Mutations in a nanobody designed against a bacterial tRNA hydroxylase

The starting design was a 115-residue nanobody modelled against a largely helical face of bacterial tRNA-(Ms[2]io[6]A)-hydroxylase. All structures and binding changes were computed predictions, not laboratory measurements. Residues are numbered sequentially along each chain, not by an antibody scheme.

Target sequence: MTSTLLAGLPLICETSSDWAPLALANLDEVLRDHAWCEYKAASAGLGLMARFPEHEFLHRPMVALVQEEMLHFRQVTDLLKNRKVALGPPPVDPYVKKLRGLLCAKGSGIGGLGDLLIVNAFIEARSCERFRVLSRALEVGSEEDVELSGFYQRLADAEARHWESFRDLAMEVCDEKSVLTRIEEAAGIEAELLQSLPVEPRMH

Starting nanobody: QLQLVESGGGLVQAGGSMRLSCAASRNIRNFLVGWHRQAPGKQRELVAKIYKDIITYADSVKGRFTISRDNTKNTVYLQMNSLKVEDTAVYYCAALGGPRSDIYWGQGTQVTVSS

The two are predicted to dock like this:
Amino acid sequence: MTSTLLAGLPLICETSSDWAPLALANLDEVLRDHAWCEYKAASAGLGLMARFPEHEFLHRPMVALVQEEMLHFRQVTDLLKNRKVALGPPPVDPYVKKLRGLLCAKGSGIGGLGDLLIVNAFIEARSCERFRVLSRALEVGSEEDVELSGFYQRLADAEARHWESFRDLAMEVCDEKSVLTRIEEAAGIEAELLQSLPVEPRMH
Amino acid sequence: QLQLVESGGGLVQAGGSMRLSCAASRNIRNFLVGWHRQAPGKQRELVAKIYKDIITYADSVKGRFTISRDNTKNTVYLQMNSLKVEDTAVYYCAALGGPRSDIYWGQGTQVTVSS
């Protein structure tokens, strides 16, 4: 199935039709989780560089990603401040935890760094799709929500670039055929995982 | 594939009451449904929205308007009390939901509040 929401992404399953109404009804909770998702994405980029210092091809792309994710973090925390909503502690993210466990299991996949890069590619791709869903839903809201819709559209464009960047980095450590085959496998795994999770007012 | 039909608009004196209905062509139990309004020369604004038991009102209507739903009739209501001339607008029903999280709009119903 291909729709505008999945265009250019490796995903095969759309977000549940129940998510957007729930998210819009609990927007402040979604914004809080979103802020932490940006922070965690930056932290993942920093972690990849620290764990694999010998892979110099990572350095410039990950520095760029970290800088952009921290800018997004600041923008979302500014939104929370303007709405008088405390950031609060980082929530648990069962999607990311389980996806990482499924794709990085010892002795499976394309191994090591390659699978880590593919996991991050899928996290960025799902974020992109969720931002697209949210951007569209915000058009139904207040004038403030309509302005926020534009913000989420720009973030979706950034996440689309990020998933492609992680995909391309995976091809630095594994041959293209193996990476593309793994992406097809990962898409099925991600789809089953997504369908198994409860619909909650969180970015993922 | 979802049709929304607003009704209940018309002319009312300031201080009066009116109830708008938004009848859906099918089950909207899991849809977010909102009432919006657009006064002449102004941008469309959210008035109230409801998702299951979660309700939100614009500050300008809090305490005067009540949104509710009757899922057995696939209908969402906007009870408008203590009406003011400033409430004069075309009122639209919108629903978000369905398999692709589509947005559906009604055609609107005119509410005119005279002093």

The binder spanned two stretches of the target. Leu32 in CDR1, with Tyr51 and Ile54 in CDR2, covered a patch formed by target Pro21, Leu22, Leu24 and Ala25, while binder Lys49 hydrogen-bonded to the Leu24 backbone. Framework residues His36 and Leu46, with Ile103 in CDR3, met the target from Val140 to Ser142. Leu96 in CDR3 bridged the stretches, touching target Ala20, Pro21 and Ala137. Binder Arg100 and Asp102 formed salt bridges with target Glu14 and Arg136, respectively.

1. When I103L was put into the binder, predicted affinity for the target fell. Ile103 in CDR3 had rested against target Val140, whereas the variant could not be placed reliably. Leucine is equally hydrophobic but branches further from the backbone, so shape probably mattered. The starting design remained the current lead.

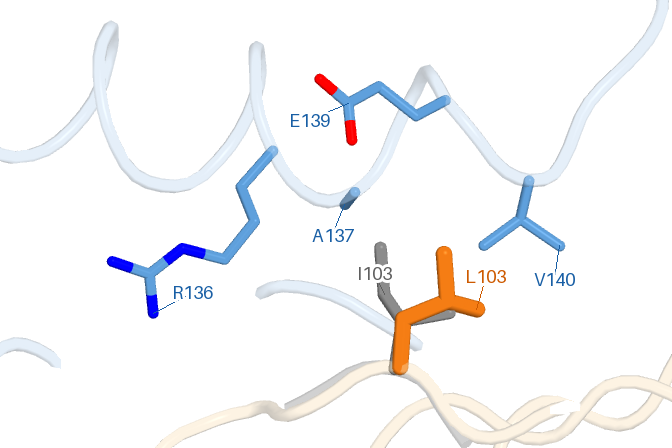
Close-up of I103L, with the old side chain in gray, the new one in orange, and target Arg136, Ala137, Glu139 and Val140 in blue. Here and below, any dashes link polar atoms that lie close in one sampled model; the text counts only contacts that most of the models share.

2. Predicted engagement of the target by the L96Q variant waned sharply. Leu96 had lain against target Ala20, Pro21 and Ala137, and with glutamine no dependable binding arrangement emerged. A polar amide would probably find few hydrogen-bond partners among those nonpolar side chains.

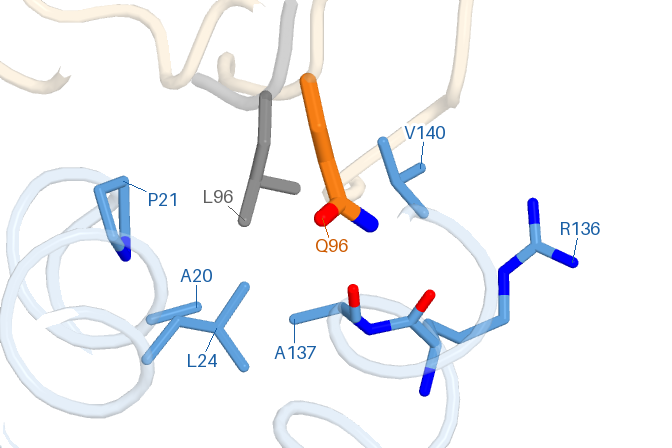
L96Q among target Ala20, Pro21, Leu24 and Ala137.

3. The computed binding verdict on S101N was a large improvement. Ser101 in CDR3 had only grazed target Ser17, Ala20 and Arg136. Asparagine settled against Ser17 and Ala20 and hydrogen-bonded to the Ser17 backbone, suggesting that its extra reach closed a gap. Elsewhere, binder Gln43 met target Glu143 and binder Trp105 met target Val140, while binder His36 lost its hold on Val140. This variant became the current lead.

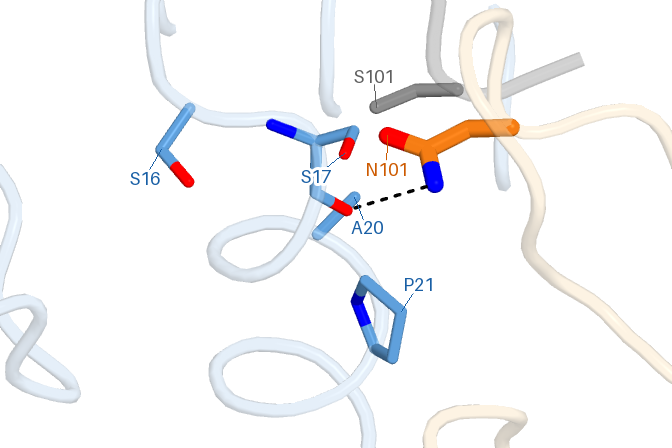
S101N beside target Ser16, Ser17, Ala20 and Pro21.

4. With R29E made, the binder was expected to bind the target better. Neither arginine nor glutamate at this CDR1 position kept a steady contact with the target, so contacts did not explain the gain. A longer-range effect of the charge reversal was possible. The mutation joined S101N in the current lead.

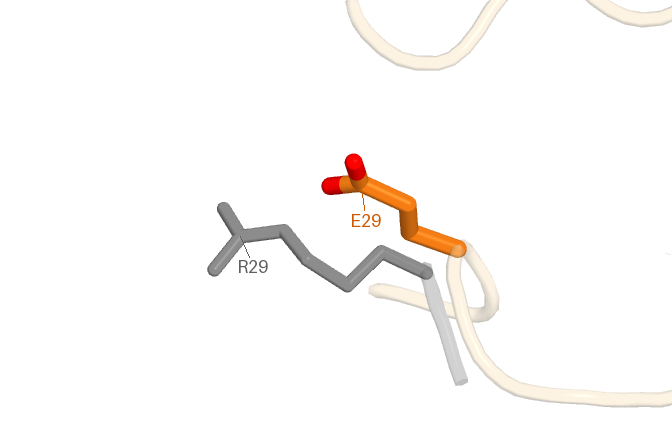
R29E, with no target residue close enough to be drawn.

5. The complex between the target and the L96I variant was predicted to be far less tight than that of the current lead. Leu96 had touched target Pro21 and Ala137, but isoleucine reached only Ala137, and binder Gln43 parted from target Glu143. Hydrophobicity alone appeared insufficient without a shape that spanned both stretches.

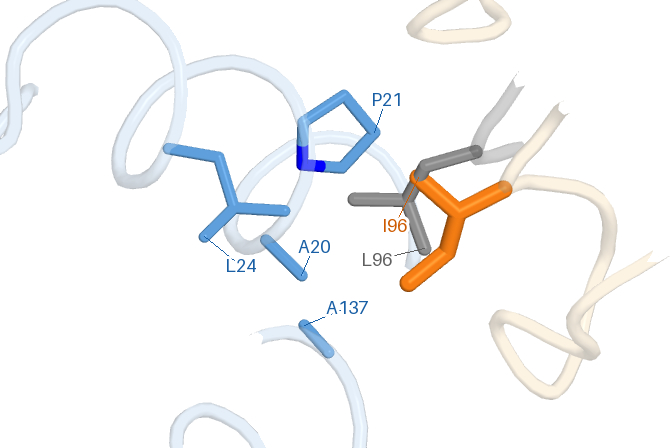
L96I with target Ala20, Pro21, Leu24 and Ala137.

6. Putting L32D into the binder lowered its modelled affinity steeply. Leu32 in CDR1 had covered target Pro21 and Leu24, and the variant's position on the target was uncertain. Aspartate would probably lose that nonpolar contact and pay a heavy price for shedding the water around its charge.

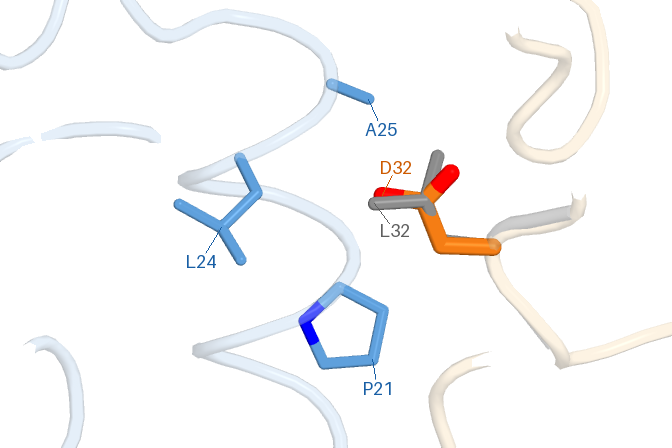
L32D laid onto the earlier design's pose, near target Pro21, Leu24 and Ala25.

7. Computed engagement of the target by the N101Y variant weakened greatly. Asn101 had hydrogen-bonded to the backbone of target Ser17. Tyrosine instead bonded to the backbone of target Thr15 and Ser16 and pressed against Leu5, Ser17, Ala20 and Val133. These broader contacts did not explain the loss, although accommodating the bulky ring may have strained CDR3.

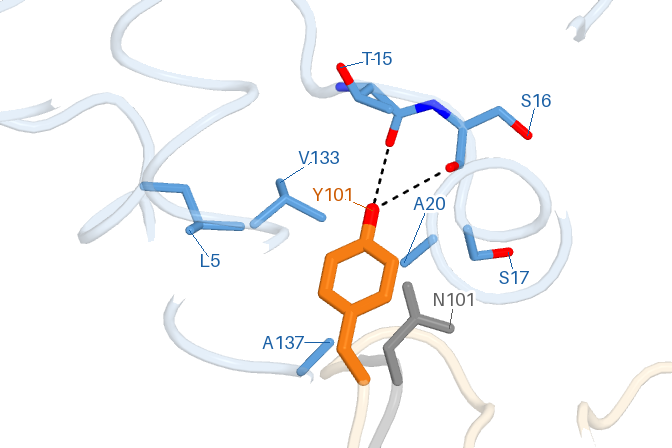
N101Y among target Leu5, Thr15, Ser16, Ser17, Ala20 and Val133.

8. For Y51F, the verdict was that predicted binding worsened. Both rings lay against target Pro21, Leu22 and Ala25, but the backbone hydrogen bond from binder Arg100 to target Arg136 disappeared. The hydroxyl of this CDR2 tyrosine may therefore have helped indirectly, since the local contacts were unchanged.

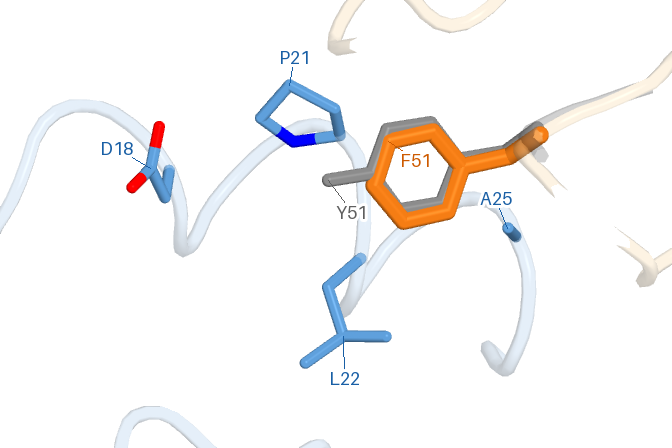
Y51F beside target Asp18, Pro21, Leu22 and Ala25.

9. With R100Y made, the binder was predicted to bind about equally well. In the current lead, Arg100 in CDR3 no longer showed its initial salt bridge and made a backbone hydrogen bond to target Arg136. Tyrosine preserved that bond, suggesting that the positive charge was dispensable. The mutation was not carried forward.

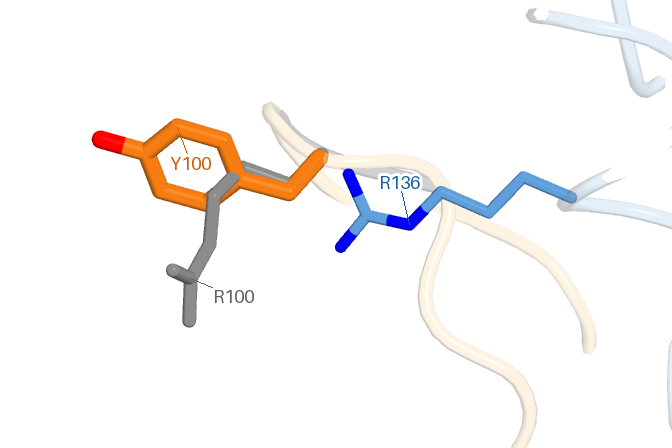
R100Y next to target Arg136.

10. The modelled complex with the R100L variant held together far less tightly than that of the current lead. Leucine lost the backbone hydrogen bond to target Arg136 and touched target Thr2 instead. Given the tolerance of tyrosine, the lost bond seemed a likelier cause than the lost charge.

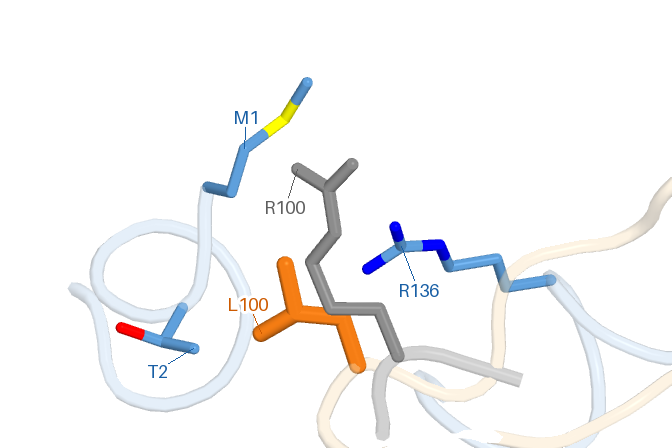
R100L with target Met1, Thr2 and Arg136.

11. When P99Q was introduced, predicted affinity declined. Proline and glutamine at this CDR3 position both merely brushed target Ser17, while binder Gln43 lost contact with target Glu143. Proline restricts the backbone, so it may have served mainly to shape the loop.

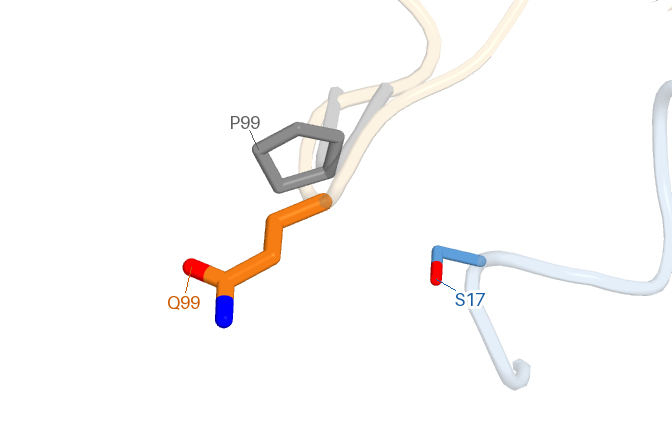
P99Q near target Ser17.

12. Engagement of the target by the T56F variant dropped steeply in the prediction. Thr56 in CDR2 had made only glancing contact with target Ala25, and phenylalanine found no lasting partner. So small a contact change did not account for so large a loss.

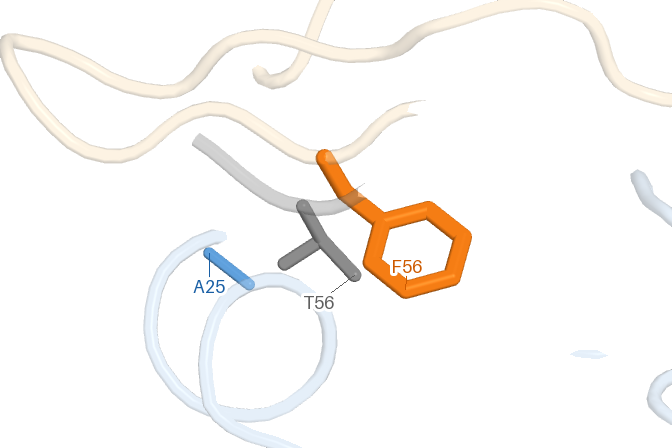
T56F near target Ala25.

13. The computed verdict on N101H was much worse binding. Histidine lay against target Thr15, Ser17 and Val133 but lacked asparagine's hydrogen bond to the Ser17 backbone. Together with N101Y, this suggested that the site suited a compact amide better than an aromatic ring.

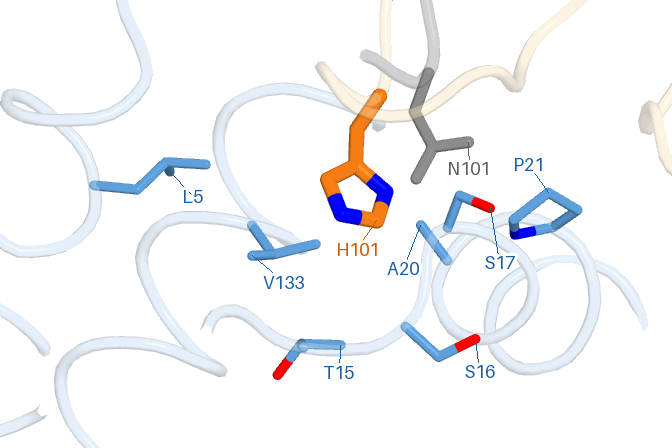
N101H among target Thr15, Ser17, Ala20 and Val133.

14. Once R100G was made, the binder was expected to bind the target better. Glycine kept the backbone hydrogen bond to target Arg136, and its flexibility may have let the interface resettle. Binder His36 and Leu46 regained contact with target Val140 and Gly141, respectively, and binder Lys49 exchanged its bond to target Leu24 for a salt bridge with target Asp145. Binder Gln43 left target Glu143, and binder Asn101 lost its bond to target Ser17. This variant became the current lead.

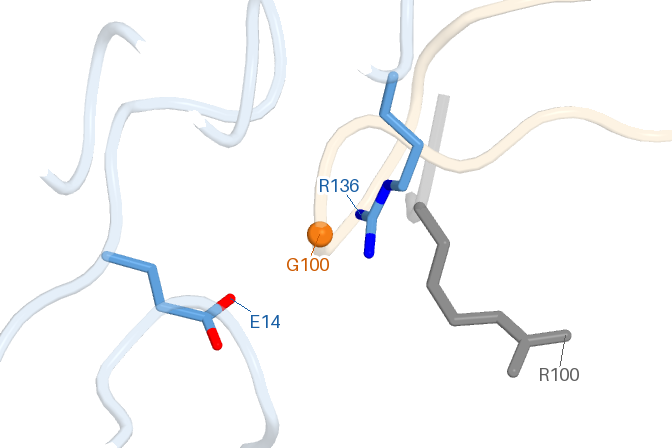
R100G with target Glu14 and Arg136.

15. The complex between the target and the L96M variant was computed to be much weaker than that of the current lead. Leu96 had by then nestled among target Ala20, Pro21, Leu24, Ala137 and Val140, and methionine yielded no trustworthy placement. Its longer, unbranched side chain presumably could not reproduce leucine's fit.

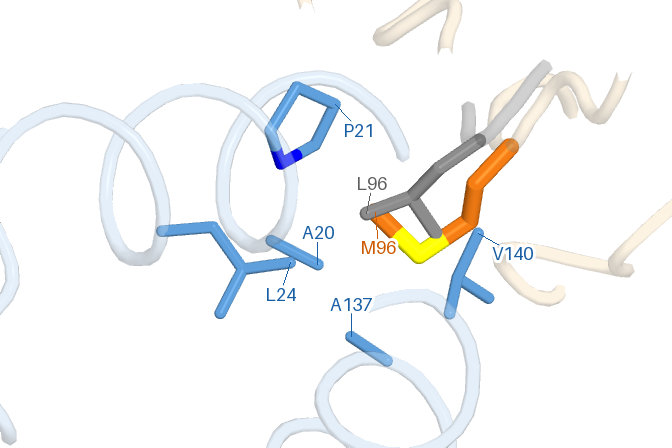
L96M among target Ala20, Pro21, Leu24, Ala137 and Val140.

16. When N30Y was put into the binder, predicted affinity fell sharply. Asparagine and tyrosine at this CDR1 position both only skimmed target Asp18 and Pro21. The contacts offered no explanation, although a change in loop conformation was possible.

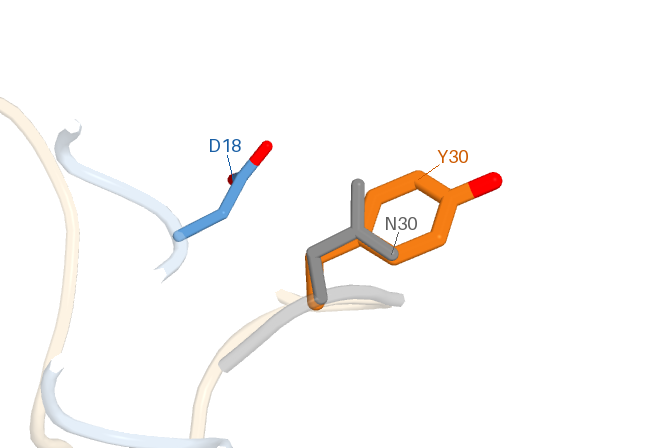
N30Y near target Asp18.

The best design overall carried R29E, R100G and S101N. It was predicted to bind far better than the starting design, and its interface was modelled with confidence.

Final nanobody: QLQLVESGGGLVQAGGSMRLSCAASRNIENFLVGWHRQAPGKQRELVAKIYKDIITYADSVKGRFTISRDNTKNTVYLQMNSLKVEDTAVYYCAALGGPGNDIYWGQGTQVTVSS

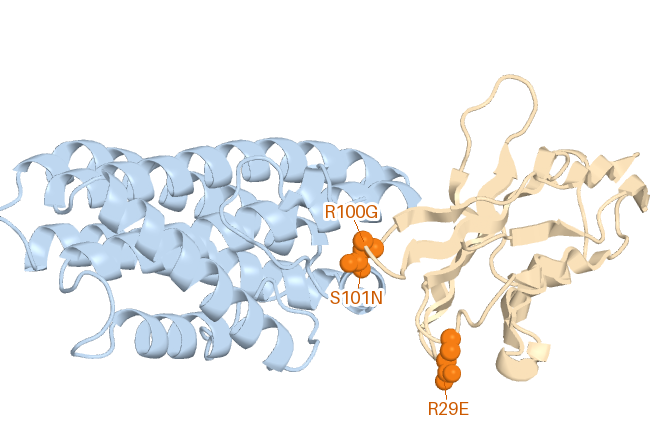
The whole final complex, with the target in pale blue, the binder in pale orange and the side chains that differ from the start as orange spheres.

Taken together, the predictions favored a binder that covered the target's nonpolar patch, from Ala20 to Ala25 and across to Ala137 and Val140, with closely fitting hydrophobic side chains. Binder Leu96 lay at the center and outperformed glutamine, isoleucine and methionine by a wide margin. Around it, Leu32 was preferred to aspartate, Ile103 to leucine and Tyr51 to phenylalanine.

Beside that patch, the predictions favored small residues and backbone hydrogen bonds. Binder position 101 did best with asparagine, which in the final design bonded to the backbone of target Ser16 and Ala20. Position 100 did best with glycine and appeared to need its backbone bond to target Arg136 more than any side chain. Glutamate was preferred to arginine at binder position 29, despite having no steady contact. Salt bridges from binder Asp102 to target Arg136 and from binder Lys49 to target Asp145 completed the interface, along with framework His36 and Leu46, although none of these positions was mutated.

The predictions argued against polar or charged replacements for the interface leucines, rings at binder position 101, leucine at 100 and glutamine in place of Pro99. They also disfavored aromatic residues at peripheral binder positions 30 and 56, where added bulk brought no new contact.